# Substitutions in a nanobody directed at a MarR family regulator

The target was a MarR family transcriptional regulator from Pseudonocardiaceae, possibly a single domain of it: MNGNEKTGSPAAHPVVNHRMRAMLRAVGAGRGRVSCSSEPDLFIDGLSCGDQFAAHALAHQGLVRAARPGRPGELVPAVLTPAGQALVNPEQRSVA

The starting binder was a nanobody (VHH): EVQLVESGGGLVQAGGSLRLSCVASGIISSINNMAWYRQPPGNERDWVATIVYNNIDYADSVKGRFTVSRDNAKNTLYLQMNSLEPEDTATYYCWDYVNEIWGQGTLVTVSS

Folding the sequences together gives this model.
Amino acid sequence: MNGNEKTGSPAAHPVVNHRMRAMLRAVGAGRGRVSCSSEPDLFIDGLSCGDQFAAHALAHQGLVRAARPGRPGELVPAVLTPAGQALVNPEQRSVA
Amino acid sequence: EVQLVESGGGLVQAGGSLRLSCVASGIISSINNMAWYRQPPGNERDWVATIVYNNIDYADSVKGRFTVSRDNAKNTLYLQMNSLEPEDTATYYCWDYVNEIWGQGTLVTVSS
Repeated sequence: MNGNEKTGSPAAHPVVNHRMRAMLRAVGAGRGRVSCSSEPDLFIDGLSCGDQFAAHALAHQGLVRAARPGRPGELVPAVLTPAGQALVNPEQRSVA
Repeated sequence: EVQLVESGGGLVQAGGSLRLSCVASGIISSINNMAWYRQPPGNERDWVATIVYNNIDYADSVKGRFTVSRDNAKNTLYLQMNSLEPEDTATYYCWDYVNEIWGQGTLVTVSS
């Protein structure tokens, strides 16, 4: 039945909605900054995101992170993690 | 196998200058989200500078002395280091945020 296994076990997939995916795309384009905090606020194009609960969820799920250390509350560039990059690049789907 | 290669390190007198290069290859197809770190002898790796697209940030200890730039056509990141001090002695590494890959490092030694 399963004599030809081409891929490893499926990994758990992050849960993101359309708004969160748009935030990820903006960060992936270099437009994001985050506050240095255990609950980083996200800023896109210099403006605070209206849904910081969603922004905090992105950091908590390991999809977005600060690009450098900073002082508490300091805004620093945001970058995507490899997991976050995978969510905004549809050609990077898992090979089954 | 080696996808980030730093070069340009060496021995230099205090007050001197060096230009480090970091050449990306392999799976690293862009250098839009990069950083320079350094590890002084016997110490932790310290952040030096970050370049995220056109946003460039520097550690306070190097502002005004170090400059990051890149040449996308050569897939190369640069660190121009001026007014070097003995405290700048370290192994310098480039870092790719997207792929989470470190370079092998290049040693900079600043003598007084």

Residues are numbered sequentially along each chain, not by an antibody scheme. The site on the target included Gly28, Ala29 and Gly30 at a helix end, strand residues Arg33, Arg65, Pro77 and Val79, loop residues Ala67, Arg68 and Pro69, and helical Pro82. The binder met it through CDR2, CDR3 and framework residue Trp47.

All structures and all effects on binding described here were computed, not measured. Each variant was made from the parent sequence, meaning the best design up to that point, and replaced it only if predicted to be better. All substitutions were in the binder.

## Thr50→Phe

Thr50, in CDR2, hydrogen-bonded to the backbone of target Ala67. Introduced into the parent sequence, Thr50→Phe produced a predicted loss in binding. The variant could not be placed reliably on the target. A large ring probably fitted poorly where a small polar side chain had approached the target's main chain.

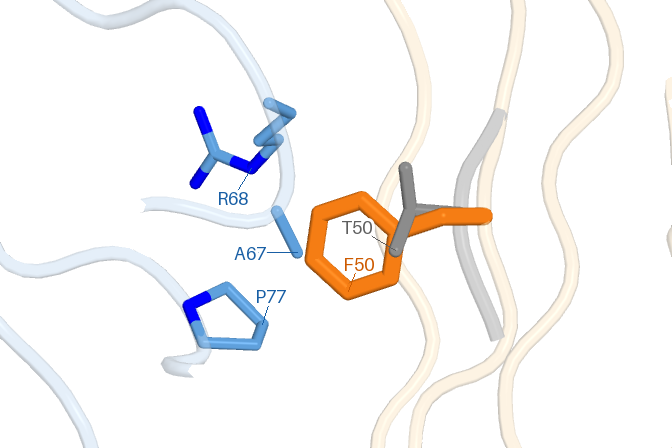
Thr50→Phe is overlaid on the parent's pose near target Ala67, Arg68 and Pro77, with the old side chain gray, the new one orange and target residues blue. The close-ups each come from a single predicted structure, whose polar contacts are dashed; some don't hold up in repeat predictions, and the text doesn't count them.

## Tyr53→Asn and Asp57→Leu

In CDR2, Tyr53 lay against target Gly28, Ala29 and Gly30 and hydrogen-bonded to the Gly28 backbone. Asp57 formed salt bridges with target Arg33 and Arg68 and rested against Arg68 and Pro77. The binder with Tyr53→Asn and Asp57→Leu was expected to bind less avidly than the parent sequence. No dependable binding geometry emerged. The loss of the ring, the charge or both could have been responsible.

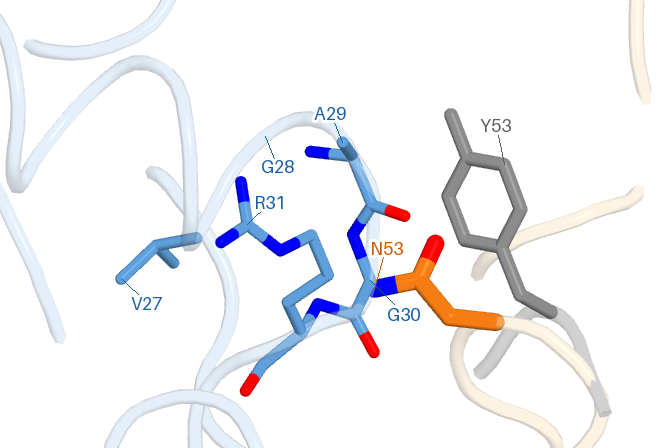
Tyr53→Asn is overlaid on the parent's pose beside target Gly28, Ala29 and Gly30.

## Trp95→Gln

Trp95, in CDR3, only grazed target Arg65. With Trp95→Gln, recognition of the target was predicted to deteriorate, and the binder's position became uncertain. So slight a contact does not explain the result. The tryptophan may instead have supported the shape of CDR3.

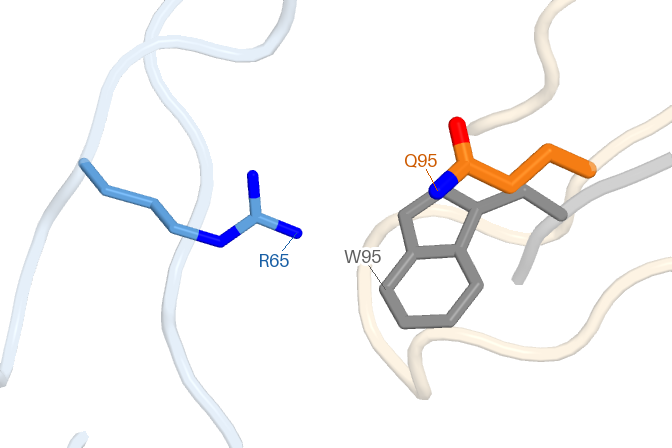
Trp95→Gln is shown with target Arg65.

## Asp57→Ser and Tyr97→Gln

Asp57 paired with target Arg33 and Arg68. Tyr97, in CDR3, contacted target Ala67 and Val79, hydrogen-bonded to the Ala67 backbone, and used its own backbone to bond with target Arg65. Together, Asp57→Ser and Tyr97→Gln produced a computed loss in binding. The modelled complex was unreliable. Serine cannot form salt bridges, a plausible cause, but the glutamine's share was unknown.

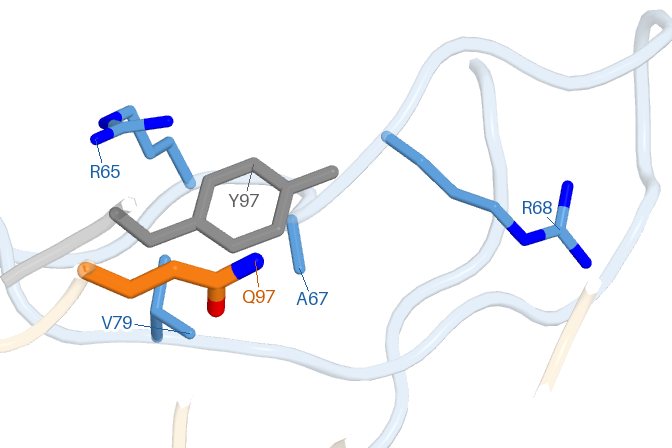
Tyr97→Gln is shown among target Arg65, Ala67, Arg68 and Val79.

## Tyr53→Asn and Asn55→Asp

Tyr53 covered target Gly28 to Gly30, while Asn55, also in CDR2, hydrogen-bonded to the Gly30 backbone. The binder carrying Tyr53→Asn and Asn55→Asp was expected to bind less avidly than its parent. It found no well-defined placement. Glycines leave main chain exposed for a flat ring to lie on, and asparagine may have covered too little of it. Aspartate also lacks the side-chain hydrogen-bond donor of Asn55.

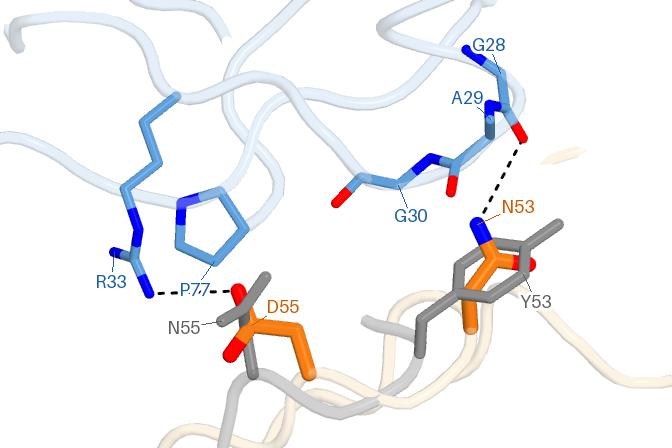
Tyr53→Asn and Asn55→Asp are shown with target Gly28, Ala29, Gly30, Arg33 and Pro77.

## Glu100→Met

Glu100, in CDR3, formed a salt bridge with target Arg65 and leaned on both Arg65 and Pro82. With Glu100→Met, predicted recognition deteriorated. New contacts could not be assigned with confidence. Methionine is similarly long and flexible but uncharged, which suggested that the carboxylate mattered here.

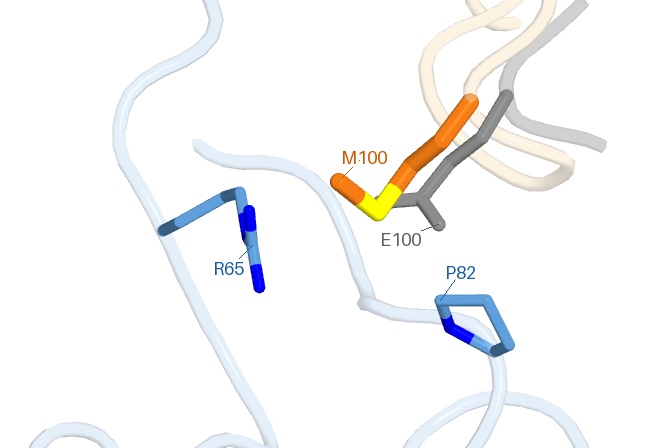
Glu100→Met is shown beside target Arg65 and Pro82.

## Asp57→Gly and Glu100→Tyr

Asp57 engaged target Arg33 and Arg68, and Glu100 engaged target Arg65. Introduced together, Asp57→Gly and Glu100→Tyr produced a predicted loss in binding. The binder's orientation was unresolved. Removing both acids probably left these arginines without charge partners, although the separate costs could not be distinguished.

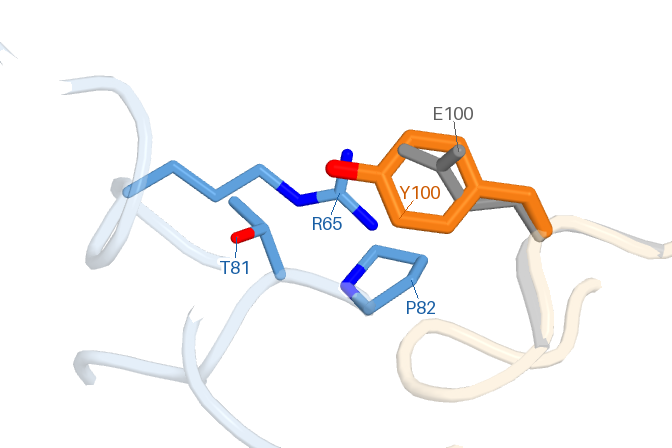
Glu100→Tyr is overlaid on the parent's pose near target Arg65, Thr81 and Pro82.

## Thr50→Ala

Thr50→Ala removed the hydroxyl that reached the backbone of target Ala67. This binder was expected to bind less avidly than the parent sequence, and it could not be positioned with certainty. Since both a larger and a smaller nonpolar residue had fared worse, threonine's size and polarity seemed to suit this position in this parent.

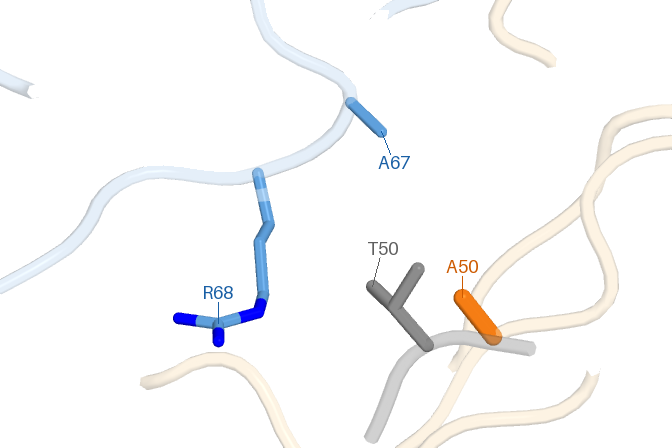
Thr50→Ala is shown near target Ala67 and Arg68.

## Tyr97→Arg

Tyr97 lay against target Ala67 and Val79, with its backbone bonded to target Arg65. With Tyr97→Arg, recognition was predicted to deteriorate. No trustworthy arrangement of the chains was obtained. A positive charge so close to target Arg65 may have been repelled.

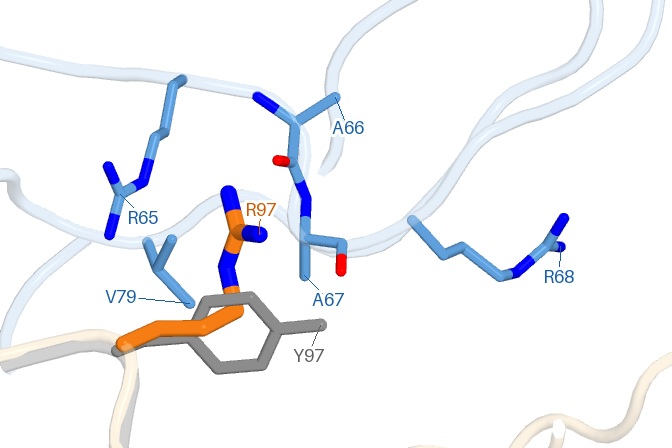
Tyr97→Arg is overlaid on the parent's pose among target Arg65, Ala67, Arg68 and Val79.

## Tyr53→Leu and Asp57→Gly

Tyr53 rested on target Gly28 to Gly30, and Asp57 bridged target Arg33 and Arg68. The combination of Tyr53→Leu and Asp57→Gly produced a computed loss in binding. The interface was left undefined. Leucine is hydrophobic but not flat, and glycine offers the arginines no side chain, so either could have contributed.

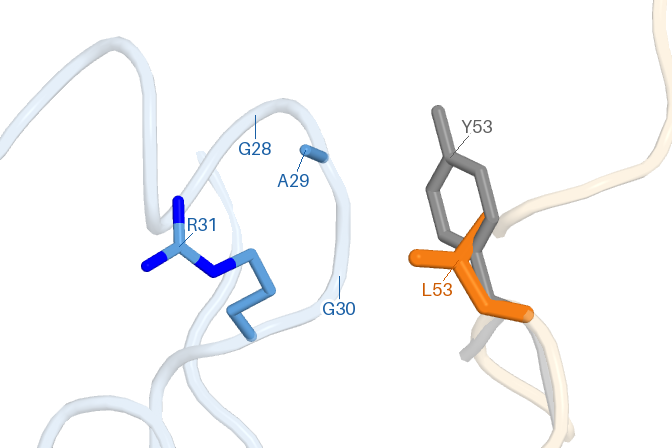
Tyr53→Leu is overlaid on the parent's pose beside target Gly28, Ala29 and Gly30.

## Tyr53→Phe and Glu100→Lys

The Tyr53 hydroxyl bonded to the backbone of target Gly28, and Glu100 paired with target Arg65. The binder with Tyr53→Phe and Glu100→Lys was expected to bind less avidly than its parent. Its placement was doubtful. Charge reversal beside Arg65 was the likelier cause, because phenylalanine preserved the ring, but the pair did not establish this.

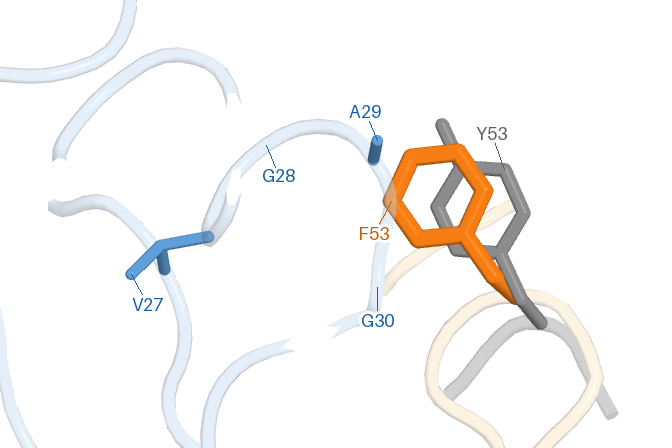
Tyr53→Phe is shown with target Val27, Gly28, Ala29 and Gly30.

## Val52→Pro and Glu100→Arg

Val52, in CDR2, made hydrophobic contact with target Pro77 and Val79, while Glu100 faced target Arg65. With Val52→Pro and Glu100→Arg, predicted recognition deteriorated. The calculation gave no convincing complex. Proline may have distorted CDR2, and arginine would have set like charges together at the other position.

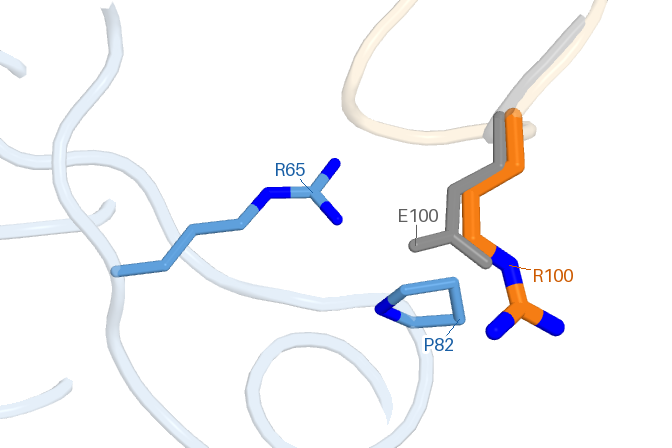
Glu100→Arg is overlaid on the parent's pose near target Arg65 and Pro82.

## Tyr53→Phe and Asp57→Glu

Tyr53 covered target Gly28 to Gly30 and bonded to the Gly28 backbone, while Asp57 paired with target Arg33 and Arg68. Introduced together, Tyr53→Phe and Asp57→Glu produced a large predicted gain in binding. This variant became the parent sequence.

Phe53 still lay on the same target residues, without the hydrogen bond. Glu57 kept the salt bridges and the contacts with target Arg68 and Pro77. Its extra methylene may have let the carboxylate meet the arginines more comfortably. However, the largely unchanged contacts did not account for the size of the gain, and neither substitution could be credited alone.

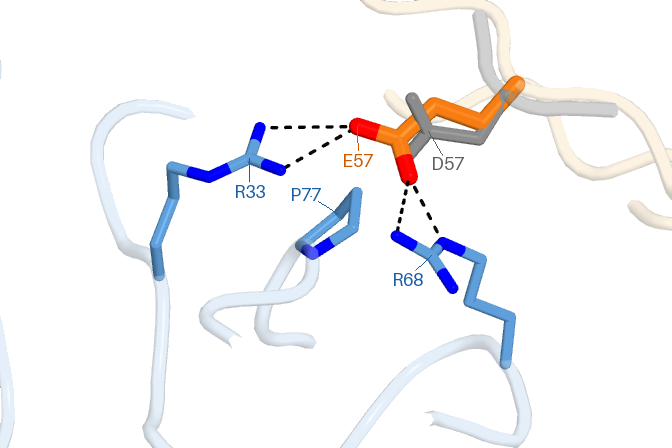
Asp57→Glu is shown with target Arg33, Arg68 and Pro77.

## Glu100→His

In the new parent, Glu100 still paired with target Arg65 and touched target Pro82. The binder with Glu100→His was expected to bind far less avidly than this parent. No reliable binding mode was found. Histidine, mostly uncharged at neutral pH, presumably could not replace the carboxylate.

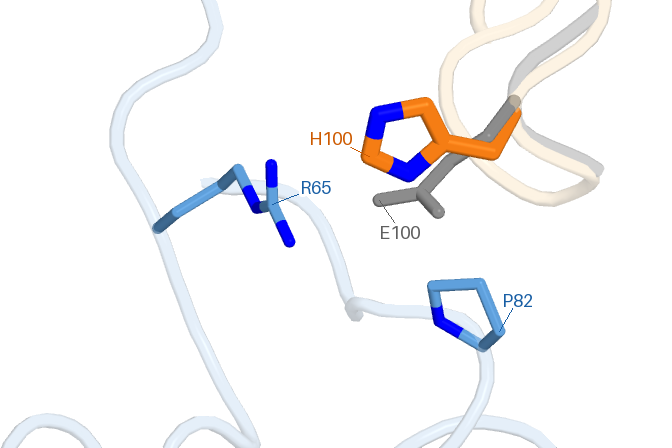
Glu100→His is shown beside target Arg65 and Pro82.

## Phe53→Leu and Asn55→Asp

Phe53 lay across target Gly28 to Gly30, whereas Asn55 no longer made any consistent target contact. With Phe53→Leu and Asn55→Asp, recognition was predicted to deteriorate sharply. The binder could not be located confidently on the target. Loss of the ring was a reasonable explanation, though the aspartate might also have disturbed CDR2.

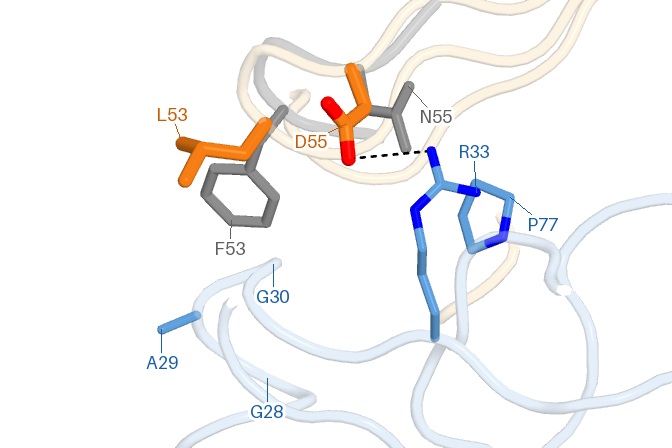
Phe53→Leu and Asn55→Asp are shown with target Gly28, Ala29, Gly30, Arg33 and Pro77.

## Glu100→Thr

Glu100 contacted target Arg65 and Pro82. Introduced into the parent sequence, Glu100→Thr produced a predicted loss in binding. Thr100 still touched Pro82, but the salt bridge and packing with Arg65 disappeared, as did a contact between binder Val98 and target Gln85. A short, neutral side chain could evidently reach the proline but not hold the arginine, and CDR3 may have shifted as a result.

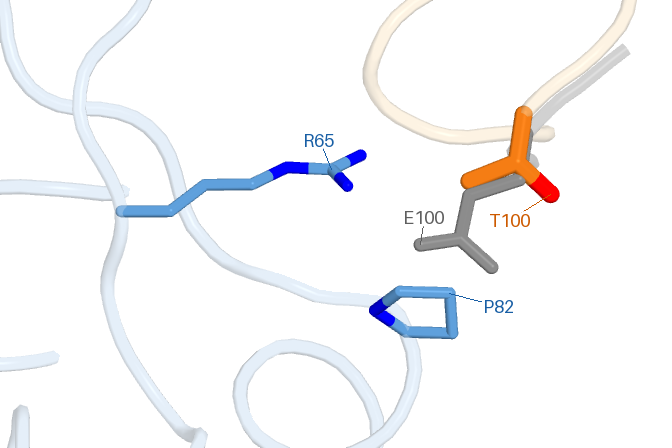
Glu100→Thr is shown beside target Arg65 and Pro82.

## Tyr97→Glu

Tyr97 rested on target Ala67 and Val79, with hydrogen bonds to the Ala67 backbone and, through its own backbone, to target Arg65. The binder with Tyr97→Glu was expected to bind more avidly than its parent, and it became the new parent sequence.

Glu97 kept the backbone bond and the packing, and added a salt bridge with Arg65. The tyrosine's hydrogen bond to Ala67 was lost, along with binder Thr50's hydrogen bond and packing there. The new charge pairing apparently outweighed these losses. That reading fitted the poorer result with arginine at position 97 and with the variant containing neutral glutamine.

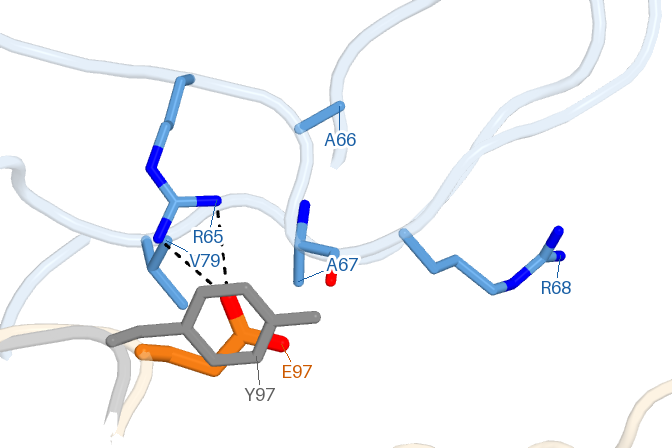
Tyr97→Glu is shown among target Arg65, Ala67, Arg68 and Val79.

## Asn55→Thr and Glu57→Gln

Asn55 had no persistent target contact, while Glu57 formed salt bridges with target Arg33 and Arg68. With Asn55→Thr and Glu57→Gln, predicted recognition deteriorated sharply. The complex could not be modelled with confidence. Glutamine has nearly the shape of glutamate without its charge, so the missing salt bridges were the likely cause, although an effect of Thr55 could not be excluded.

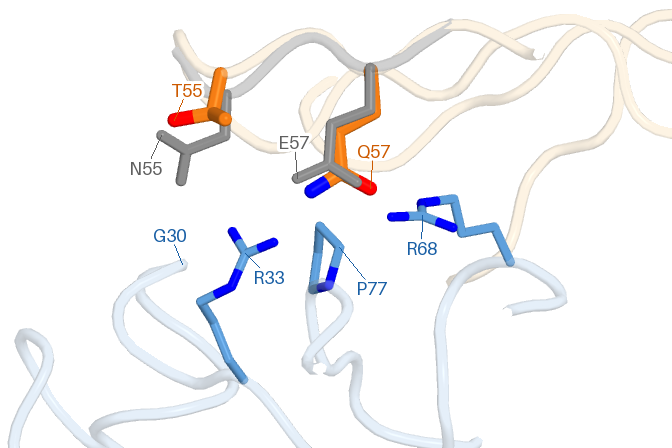
Asn55→Thr and Glu57→Gln are overlaid on the parent's pose near target Gly30, Arg33, Arg68 and Pro77.

## The final design

The best design carried Tyr53→Phe, Asp57→Glu and Tyr97→Glu. It was predicted to bind far better than the starting nanobody, and its interface was modelled with confidence.

Its sequence was: EVQLVESGGGLVQAGGSLRLSCVASGIISSINNMAWYRQPPGNERDWVATIVFNNIEYADSVKGRFTVSRDNAKNTLYLQMNSLEPEDTATYYCWDEVNEIWGQGTLVTVSS

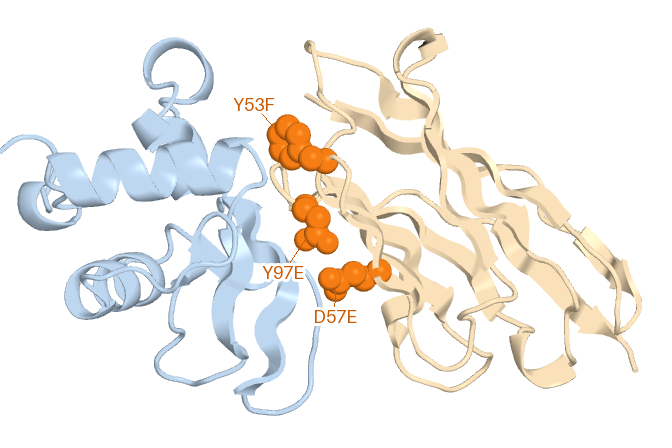
The whole final complex is shown with the target pale blue, the binder pale orange and the side chains that differ from the start as orange spheres.

## What this target wants from a binder

The predictions favored acidic side chains facing the target's arginines: Glu57 against Arg33 and Arg68, and both Glu97 and Glu100 against Arg65. Every variant that removed the acid at binder position 57 or 100 fared worse, though position 57 was never changed alone. An added acid was not helpful in every setting, since both variants containing Asp55 also fared worse.

At binder position 53, the predictions favored an aromatic ring over target Gly28 to Gly30, with no need for a hydroxyl. That evidence also came entirely from paired substitutions. Further packing in the final model came from binder Trp47 on target Arg68 and Pro69, Val52 on Pro77 and Val79, Asn33 of CDR1 on Val79, and Val98 on Gln85.

The computed results argued against positive charge at binder positions 97 and 100, neutral residues at 57 and 100, and nonaromatic residues at 53. They also favored keeping binder Thr50 and Trp95, even though neither was among the main contacts of the final design.